Researcher: What surface does this nanobody cover on its target, a DUF370 domain-containing protein from Thermaerobacter?

Target sequence: MFLHIGSDAILPCREIVAILDAELLRHSQAVRDLVALQQLEKRVTDLSGGQPRSIVVADRGIFLSPISVLTLRRRGNVLLTEGTAPAR

Starting nanobody: QVQLVESGGGLVQAGGSLRLSCAASRRTSNISGMAWFRQAPGKEREFVAKIQLWWDEPTYGDSVKGRFTISRDKGKNTVYLQMDSLKPEDTAVYYCAAQVYLTDSTGAESVDYWGQGTQVTVSS

Folding the sequences together gives this model.
């Protein structure tokens, strides 16, 4: 099962650790530090053309997505509903 | 391989205004910040202003706070420096700069790409 995260990029849902609001770059030093550390490993990809709406944290690195957190979570929820055990 | 092209420099009287622009030659999917530096003859390059592109946060050098404004076109790789209340000591070559790595640094050592520079001359 795969999630489309912007441009022509897709990720396996199992590799996704978190989907964060890009506004956290403004307000959270911890998020900025995480991104900077992944940049040192060349594991940051900007899919947004410099206007990120969300930050997708995955096993392979960080993706700056032009797609909102809400939209990505809805896409992931649909995929989880199709492929996961029911949760209450 | 980012090329930065500055424009808008020139001669202006003290108290006047100028607007510099900087266009990147390609979309800059991995550029996290853009900045302006300036260099007067015989002096080191001085930080003027920076904008964090991913969340639009400006930072200013102390000598220009309140007089200069950095901005960008969303969706384009163009950055502007609005310079108001210009003084003779603002006379310098102004350089556009780009940073790949996310950093709080305002030092020249944090710059990955430099423009060619544009002359700004403020007369008394």
């Amino acid at each position: 099962m795969f999630l489309h995260i912007g441009s022509d990029a897709i990720l396996p849902c199992r590799e996704i650790v978190a989907i964060l609001d890009a506004e956290l770059l403004r307000h959270s030093q911890a998020v900025r530090d995480l991104v900077a550390l992944q940049q040192l490993e060349k594991r940051v990809t900007d899919l947004s053309g410099g206007q990120p709406r969300s930050i997708v944290v995955a096993d392979r690195g960080i993706f700056l997505s032009p797609i909102s957190v809400l939209t990505l979570r809805r896409r992931g929820n649909v995929l989880l509903t199709e492929g996961t055990a029911p949760a209450r | 391989q980012v090329q930065l092209v500055e424009s808008g420099g020139g001669l202006v009287q003290a108290g006047g205004s100028l607007r510099l622009s900087c266009a990147a030659s390609r979309r800059t999917s991995n550029i996290s910040g853009m900045a302006w530096f300036r260099q007067a003859p015989g002096k080191e390059r001085e930080f003027v202003a920076k904008i964090q592109l991913w969340w639009d946060e400006p930072t200013y050098g102390d000598s220009v706070k309140g007089r200069f404004t950095i901005s960008r076109d969303k969706g384009k790789n163009t950055v502007y420096l609005q310079m108001d209340s210009l003084k003779p000591e603002d006379t310098a070559v102004y350089y556009c700069a780009a940073q790949v790595y996310l950093t709080d640094s305002t030092g020249a050592e944090s710059v990955d790409y430099w423009g060619q520079g544009t002359q700004v001359t403020v007369s008394s």

Modeller: It spans a helical stretch of the target, from L25 to Q39, and a neighbouring patch around G50, Q51, P52 and L64. Numbering is sequential along each chain, not an antibody scheme. All structures and outcomes here are computed predictions, not measurements.

Researcher: The binder's W55, in CDR2, lies against target L25, R26 and R32, with a backbone hydrogen bond to R26. What does W55D do?

Modeller: It ranks far worse than the parent, our running best, and has no reliable placement. Aspartate could complement the arginines, but probably cannot replace a broad ring against their long side chains.

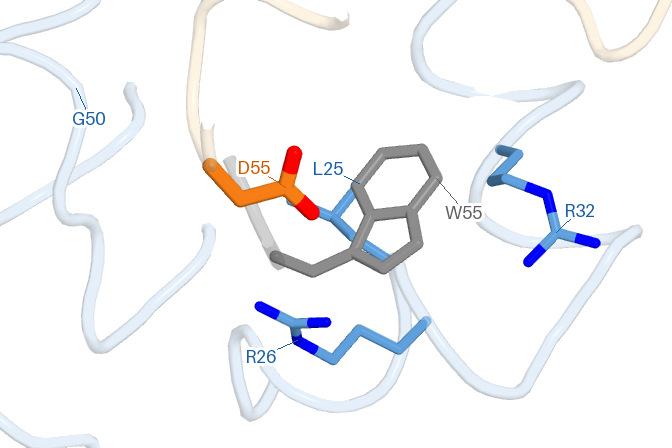
W55D near target L25, R26 and R32, with the old side chain gray, the new one orange and target residues blue. Each close-up shows one of several predicted models, with close polar atoms joined by dashes; a bond that most other predictions lack is treated as absent in the text.

Researcher: S29 in CDR1 grazes the target's D46. What about S29G?

Modeller: The ranking is about level, so the parent stays. Glycine still grazes D46, suggesting the hydroxyl adds little.

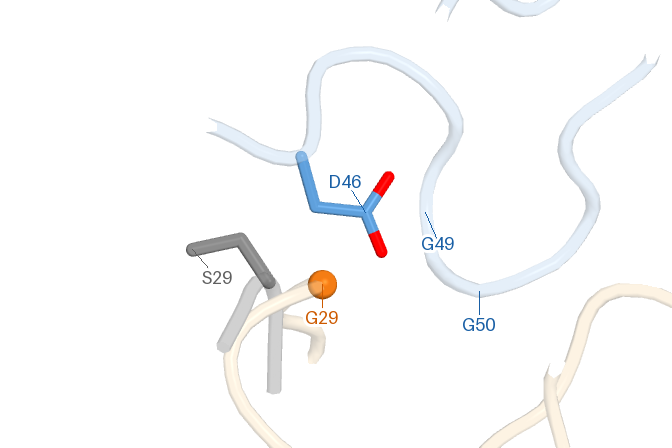
S29G beside target D46, G49 and G50.

Researcher: And Y101Q, where the CDR3 tyrosine rests on target Q39?

Modeller: Again about the same, and it is not kept. Glutamine meets target L40 and hydrogen-bonds to the A36 backbone. The binder's W54 gains a hydrogen bond to D46, but its L102 loses one to Q39, so gains and losses may cancel.

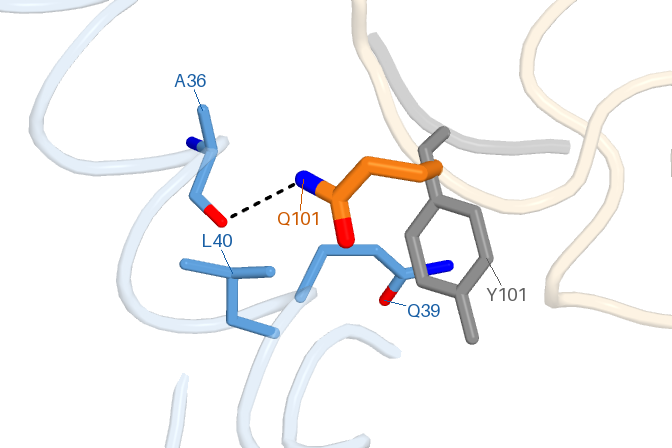
Y101Q with target A36, Q39 and L40.

Researcher: L53 in CDR2 only brushes target G50. How does L53F fare?

Modeller: It is expected to be a much weaker binder, with no dependable pose. The ring may disturb the loop carrying W54 and W55.

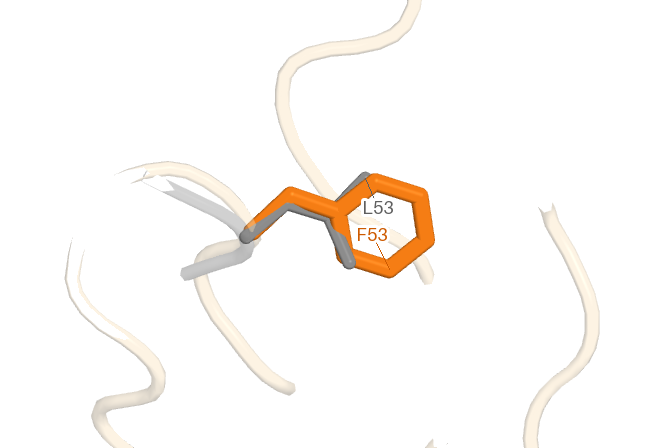
L53F, with no target residue near enough to draw.

Researcher: What about W55F+Y101Q, changing the ring against L25, R26 and R32 and the one against Q39?

Modeller: The pair ranks worse, and its placement is uncertain. Y101Q alone is neutral, so suspicion falls on phenylalanine, which lacks tryptophan's polar ring group.

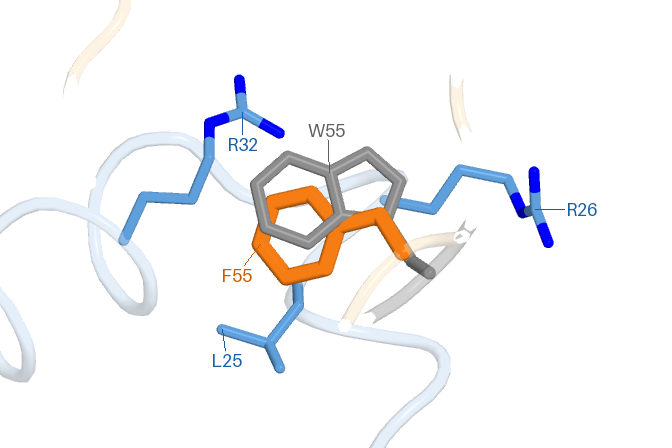
W55F, laid onto the parent's pose, near target L25, R26 and R32.

Researcher: Suppose the tyrosine against Q39 becomes lysine, Y101K?

Modeller: Weaker binding is expected, and no clear pose emerges. A positive charge may be unwelcome beside this largely uncharged part of the helix.

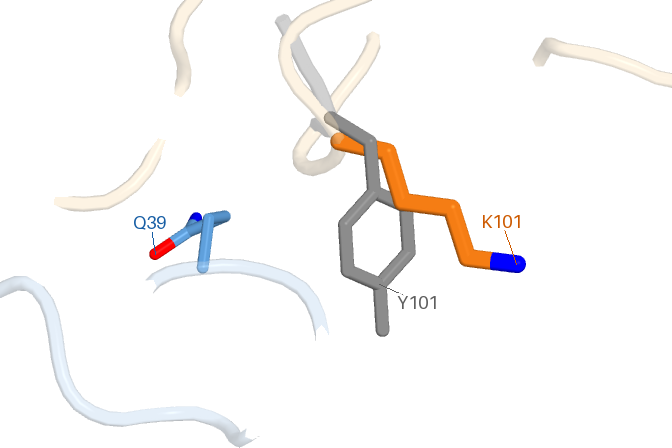
Y101K next to target Q39.

Researcher: And L53R, at that light contact with G50?

Modeller: It ranks far worse, with no settled position on the target. A long, charged side chain may fit poorly within the loop.

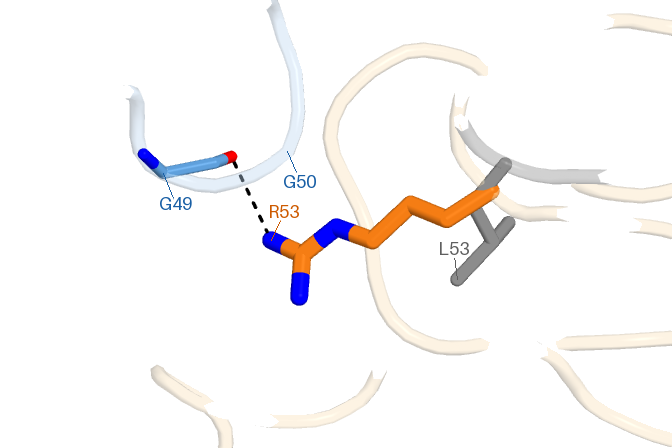
L53R near target G49 and G50.

Researcher: L53I+L102Y changes the leucine by G50 and a CDR3 leucine that lies against R32 and V35, its backbone bonded to Q39. What happens?

Modeller: This design ranks worse. Its pose is unreliable, and this result alone cannot separate the edits.

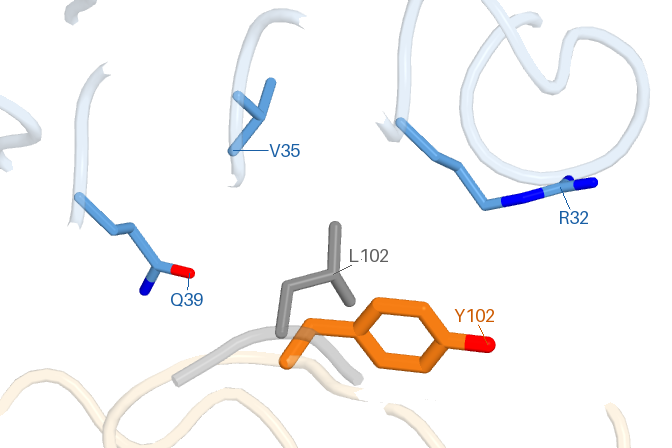
L102Y, laid onto the parent's pose, with target R32, V35 and Q39.

Researcher: What about L53I alone, beside G50?

Modeller: It is expected to be a stronger binder and becomes the parent. Isoleucine still only grazes G50, but neighbouring W54 gains a hydrogen bond to target D46. Branching near the backbone may position the loop more favorably. This also implicates L102Y in the previous result, perhaps through its bulk.

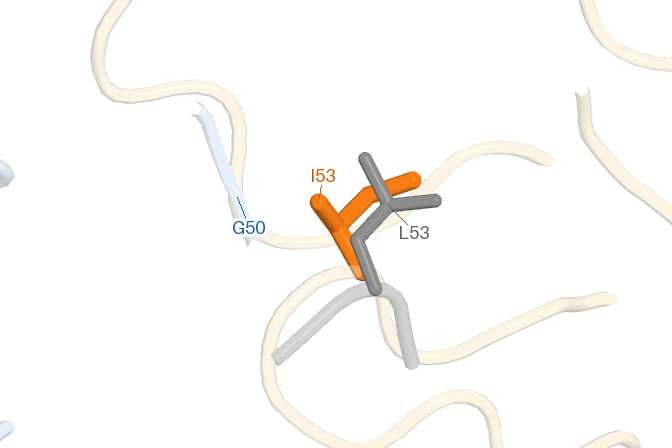
L53I beside target G50.

Researcher: In this parent, Y101 touches both Q39 and L40. What does Y101S do?

Modeller: It ranks worse. Serine scarcely reaches L40 and is probably too short to cover the helix. Some contacts form elsewhere, but the binder's W54 loses P52, and its L102 loses R32 and the bond to Q39.

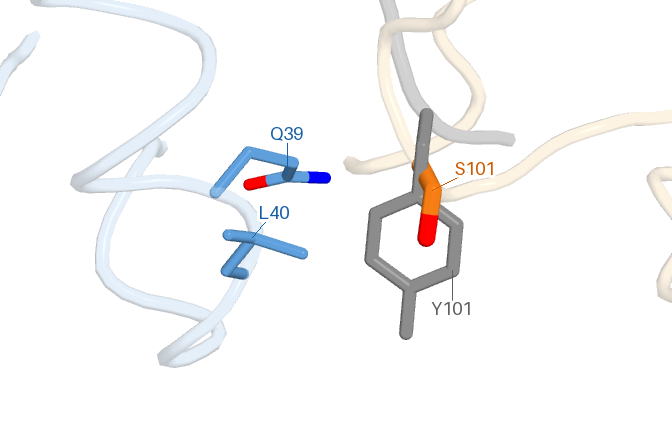
Y101S with target Q39 and L40.

Researcher: N30 in CDR1 skims target V44 and D46, while I53 skims G50. How about N30I+I53Q?

Modeller: The expectation is a far weaker binder, without a trustworthy pose. One edit removes a polar group and the other introduces one; either could be responsible.

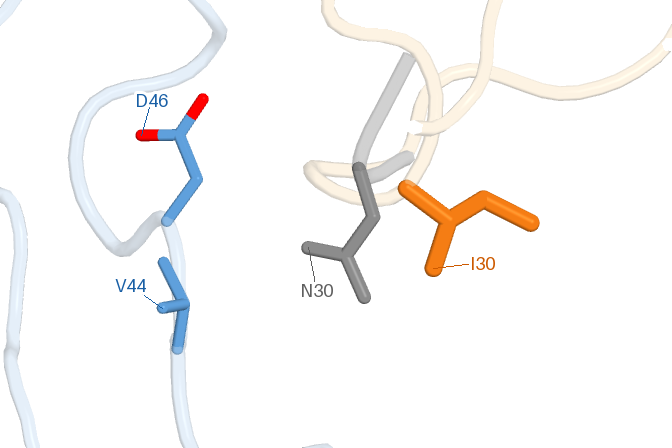
N30I, laid onto the parent's pose, near target V44 and D46.

Researcher: D104 in CDR3 lightly touches target Q29. And D104W?

Modeller: It ranks far worse, and its placement is unresolved. Losing a negative charge near target R32 may matter, as may the added bulk.

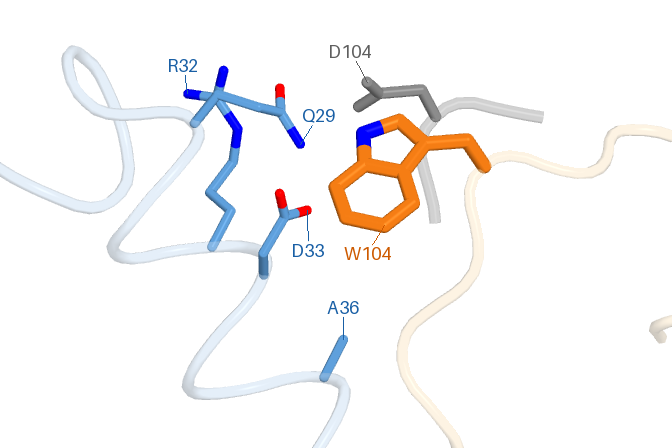
D104W near target Q29, R32, D33 and A36.

Researcher: N30Q lengthens the amide beside V44 and D46. How does it rank?

Modeller: Far worse, with no convincing pose. The chemistry is nearly unchanged, so the position may need a short side chain, though such light contacts hardly explain the size of the drop.

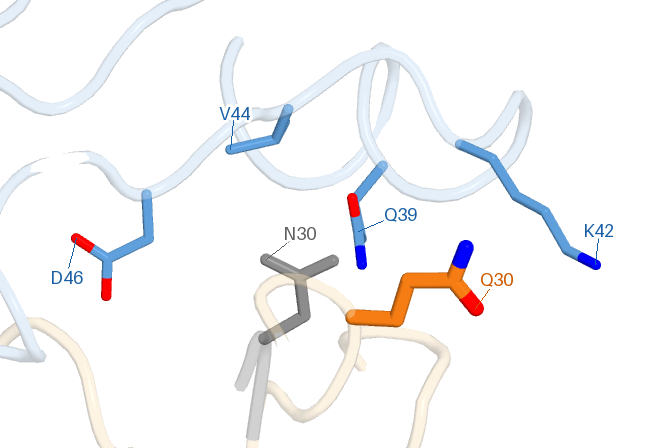
N30Q with target Q39, K42, V44 and D46.

Researcher: What does W55Y do where the ring meets L25, R26 and R32?

Modeller: It is expected to be a stronger binder, and the edit is carried forward. Tyrosine keeps those contacts and the backbone bond to R26, while the binder's E57 gains a salt bridge with R26. Given the aspartate and phenylalanine results, an aromatic ring with a polar group seems to suit this site.

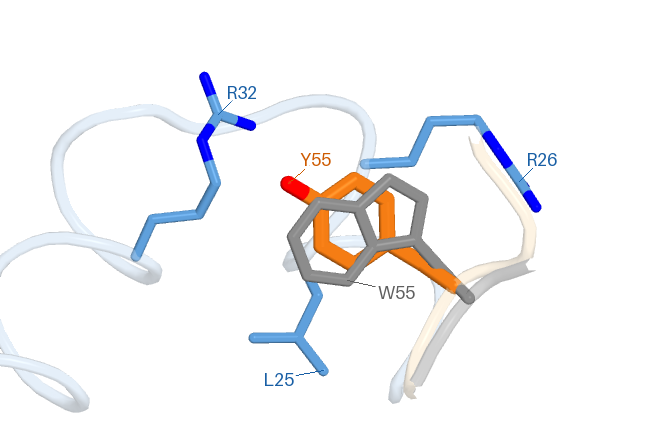
W55Y against target L25, R26 and R32.

Researcher: D104 now brushes both Q29 and R32. What about D104L?

Modeller: That ranks far worse. Leucine retains only a faint contact with Q29. Both hydrophobic replacements fare badly, which suggests the charge or polarity matters here.

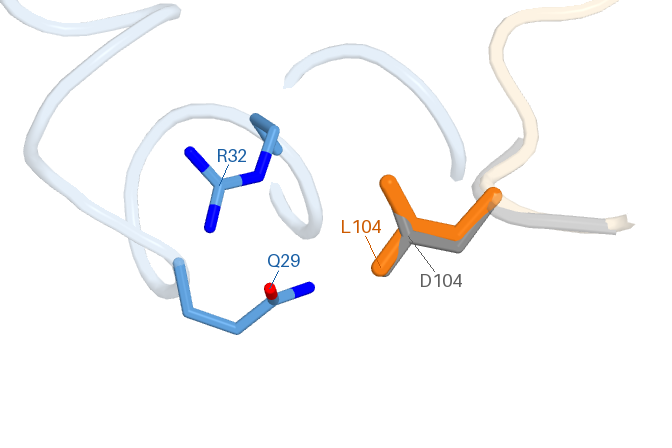
D104L beside target Q29 and R32.

Researcher: And L102E, replacing the leucine against R32 and V35 whose backbone bonds to Q39?

Modeller: Much weaker binding is expected, and the pose becomes uncertain. Glutamate might pair with R32, but would probably bury a charge against hydrophobic V35.

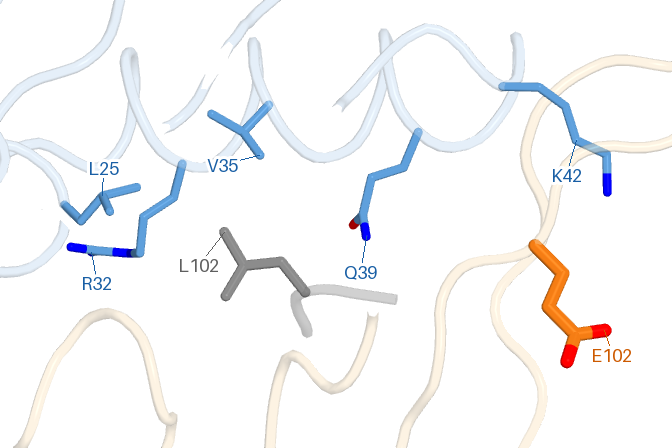
L102E, laid onto the parent's pose, with target L25, R32, V35 and Q39.

Researcher: V100 makes a backbone hydrogen bond to Q39, which Y101 also touches. What comes of V100H+Y101M?

Modeller: It ranks better and becomes the parent. Histidine keeps the backbone bond, methionine lies across A36, Q39 and L40, and the binder's N30 gains a hydrogen bond to the D46 backbone. A flexible, nonpolar side chain plausibly suits that helix face, but neither edit can be credited separately.

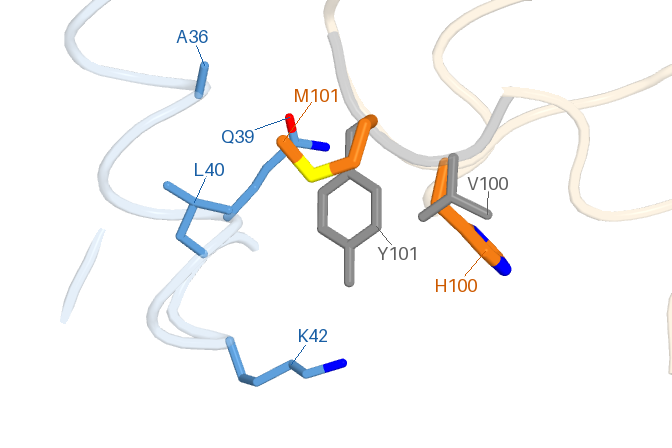
V100H+Y101M near target A36, Q39, L40 and K42.

Researcher: T28 has no steady target contact, while M101 covers A36, Q39 and L40. How does T28I+M101R fare?

Modeller: It is expected to be a weaker binder. I28 makes no steady contact either, arginine only grazes Q39, and the binder's K74 loses its backbone bond to Q51. As with lysine, positive charge at 101 may be the cause, though T28I could contribute.

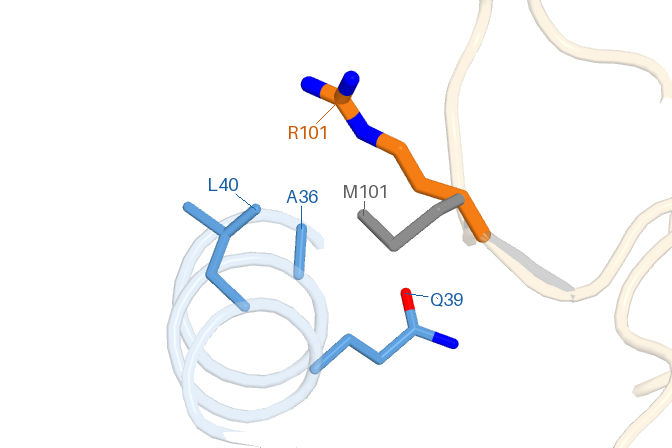
M101R with target A36, Q39 and L40.

Researcher: W54 hydrogen-bonds to target D46 and nestles against D46, G50, P52 and L64. What about W54I?

Modeller: It ranks far worse and cannot be placed reliably. Isoleucine has neither the broad ring nor its hydrogen-bond donor, and both probably matter.

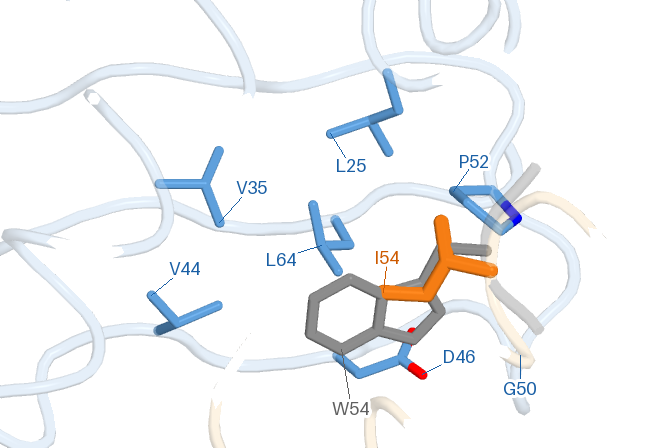
W54I with target D46, G50, P52 and L64.

Researcher: Which design is best overall?

Modeller: The one carrying L53I+W55Y+V100H+Y101M. It ranks far better than the start, and its interface is predicted with confidence.

Final nanobody: QVQLVESGGGLVQAGGSLRLSCAASRRTSNISGMAWFRQAPGKEREFVAKIQIWYDEPTYGDSVKGRFTISRDKGKNTVYLQMDSLKPEDTAVYYCAAQHMLTDSTGAESVDYWGQGTQVTVSS

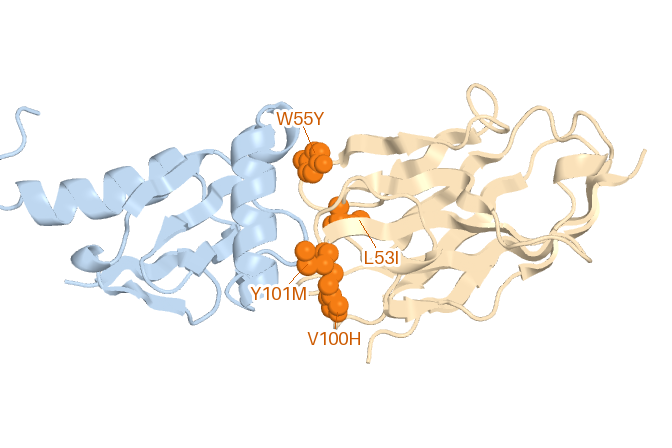
The final complex, with the target pale blue, the binder pale orange and side chains that differ from the start as orange spheres.

Researcher: So what does this target want from a binder?

Modeller: The predictions favor two aromatic anchors in CDR2: tryptophan at 54 for the target's D46, G50, P52 and L64, and tyrosine at 55 for its L25, R26 and R32. Isoleucine at 53 appears to support them, and the binder's E57 pairs with R26.

Along the target's helix they favor a long, uncharged side chain at binder position 101, such as methionine alongside H100, and leucine at 102, with the backbones of 100 and 102 bonding to Q39. The binder's short, polar N30 and D104 are worth keeping despite their modest contacts. Its framework residues R72 and K74 also reach target G50 and Q51, though no design tests them.

They disfavor losing either anchor ring, an aromatic or charged residue at 53 or 102, serine or positive charge at 101, a longer side chain at 30, and a hydrophobic one at 104.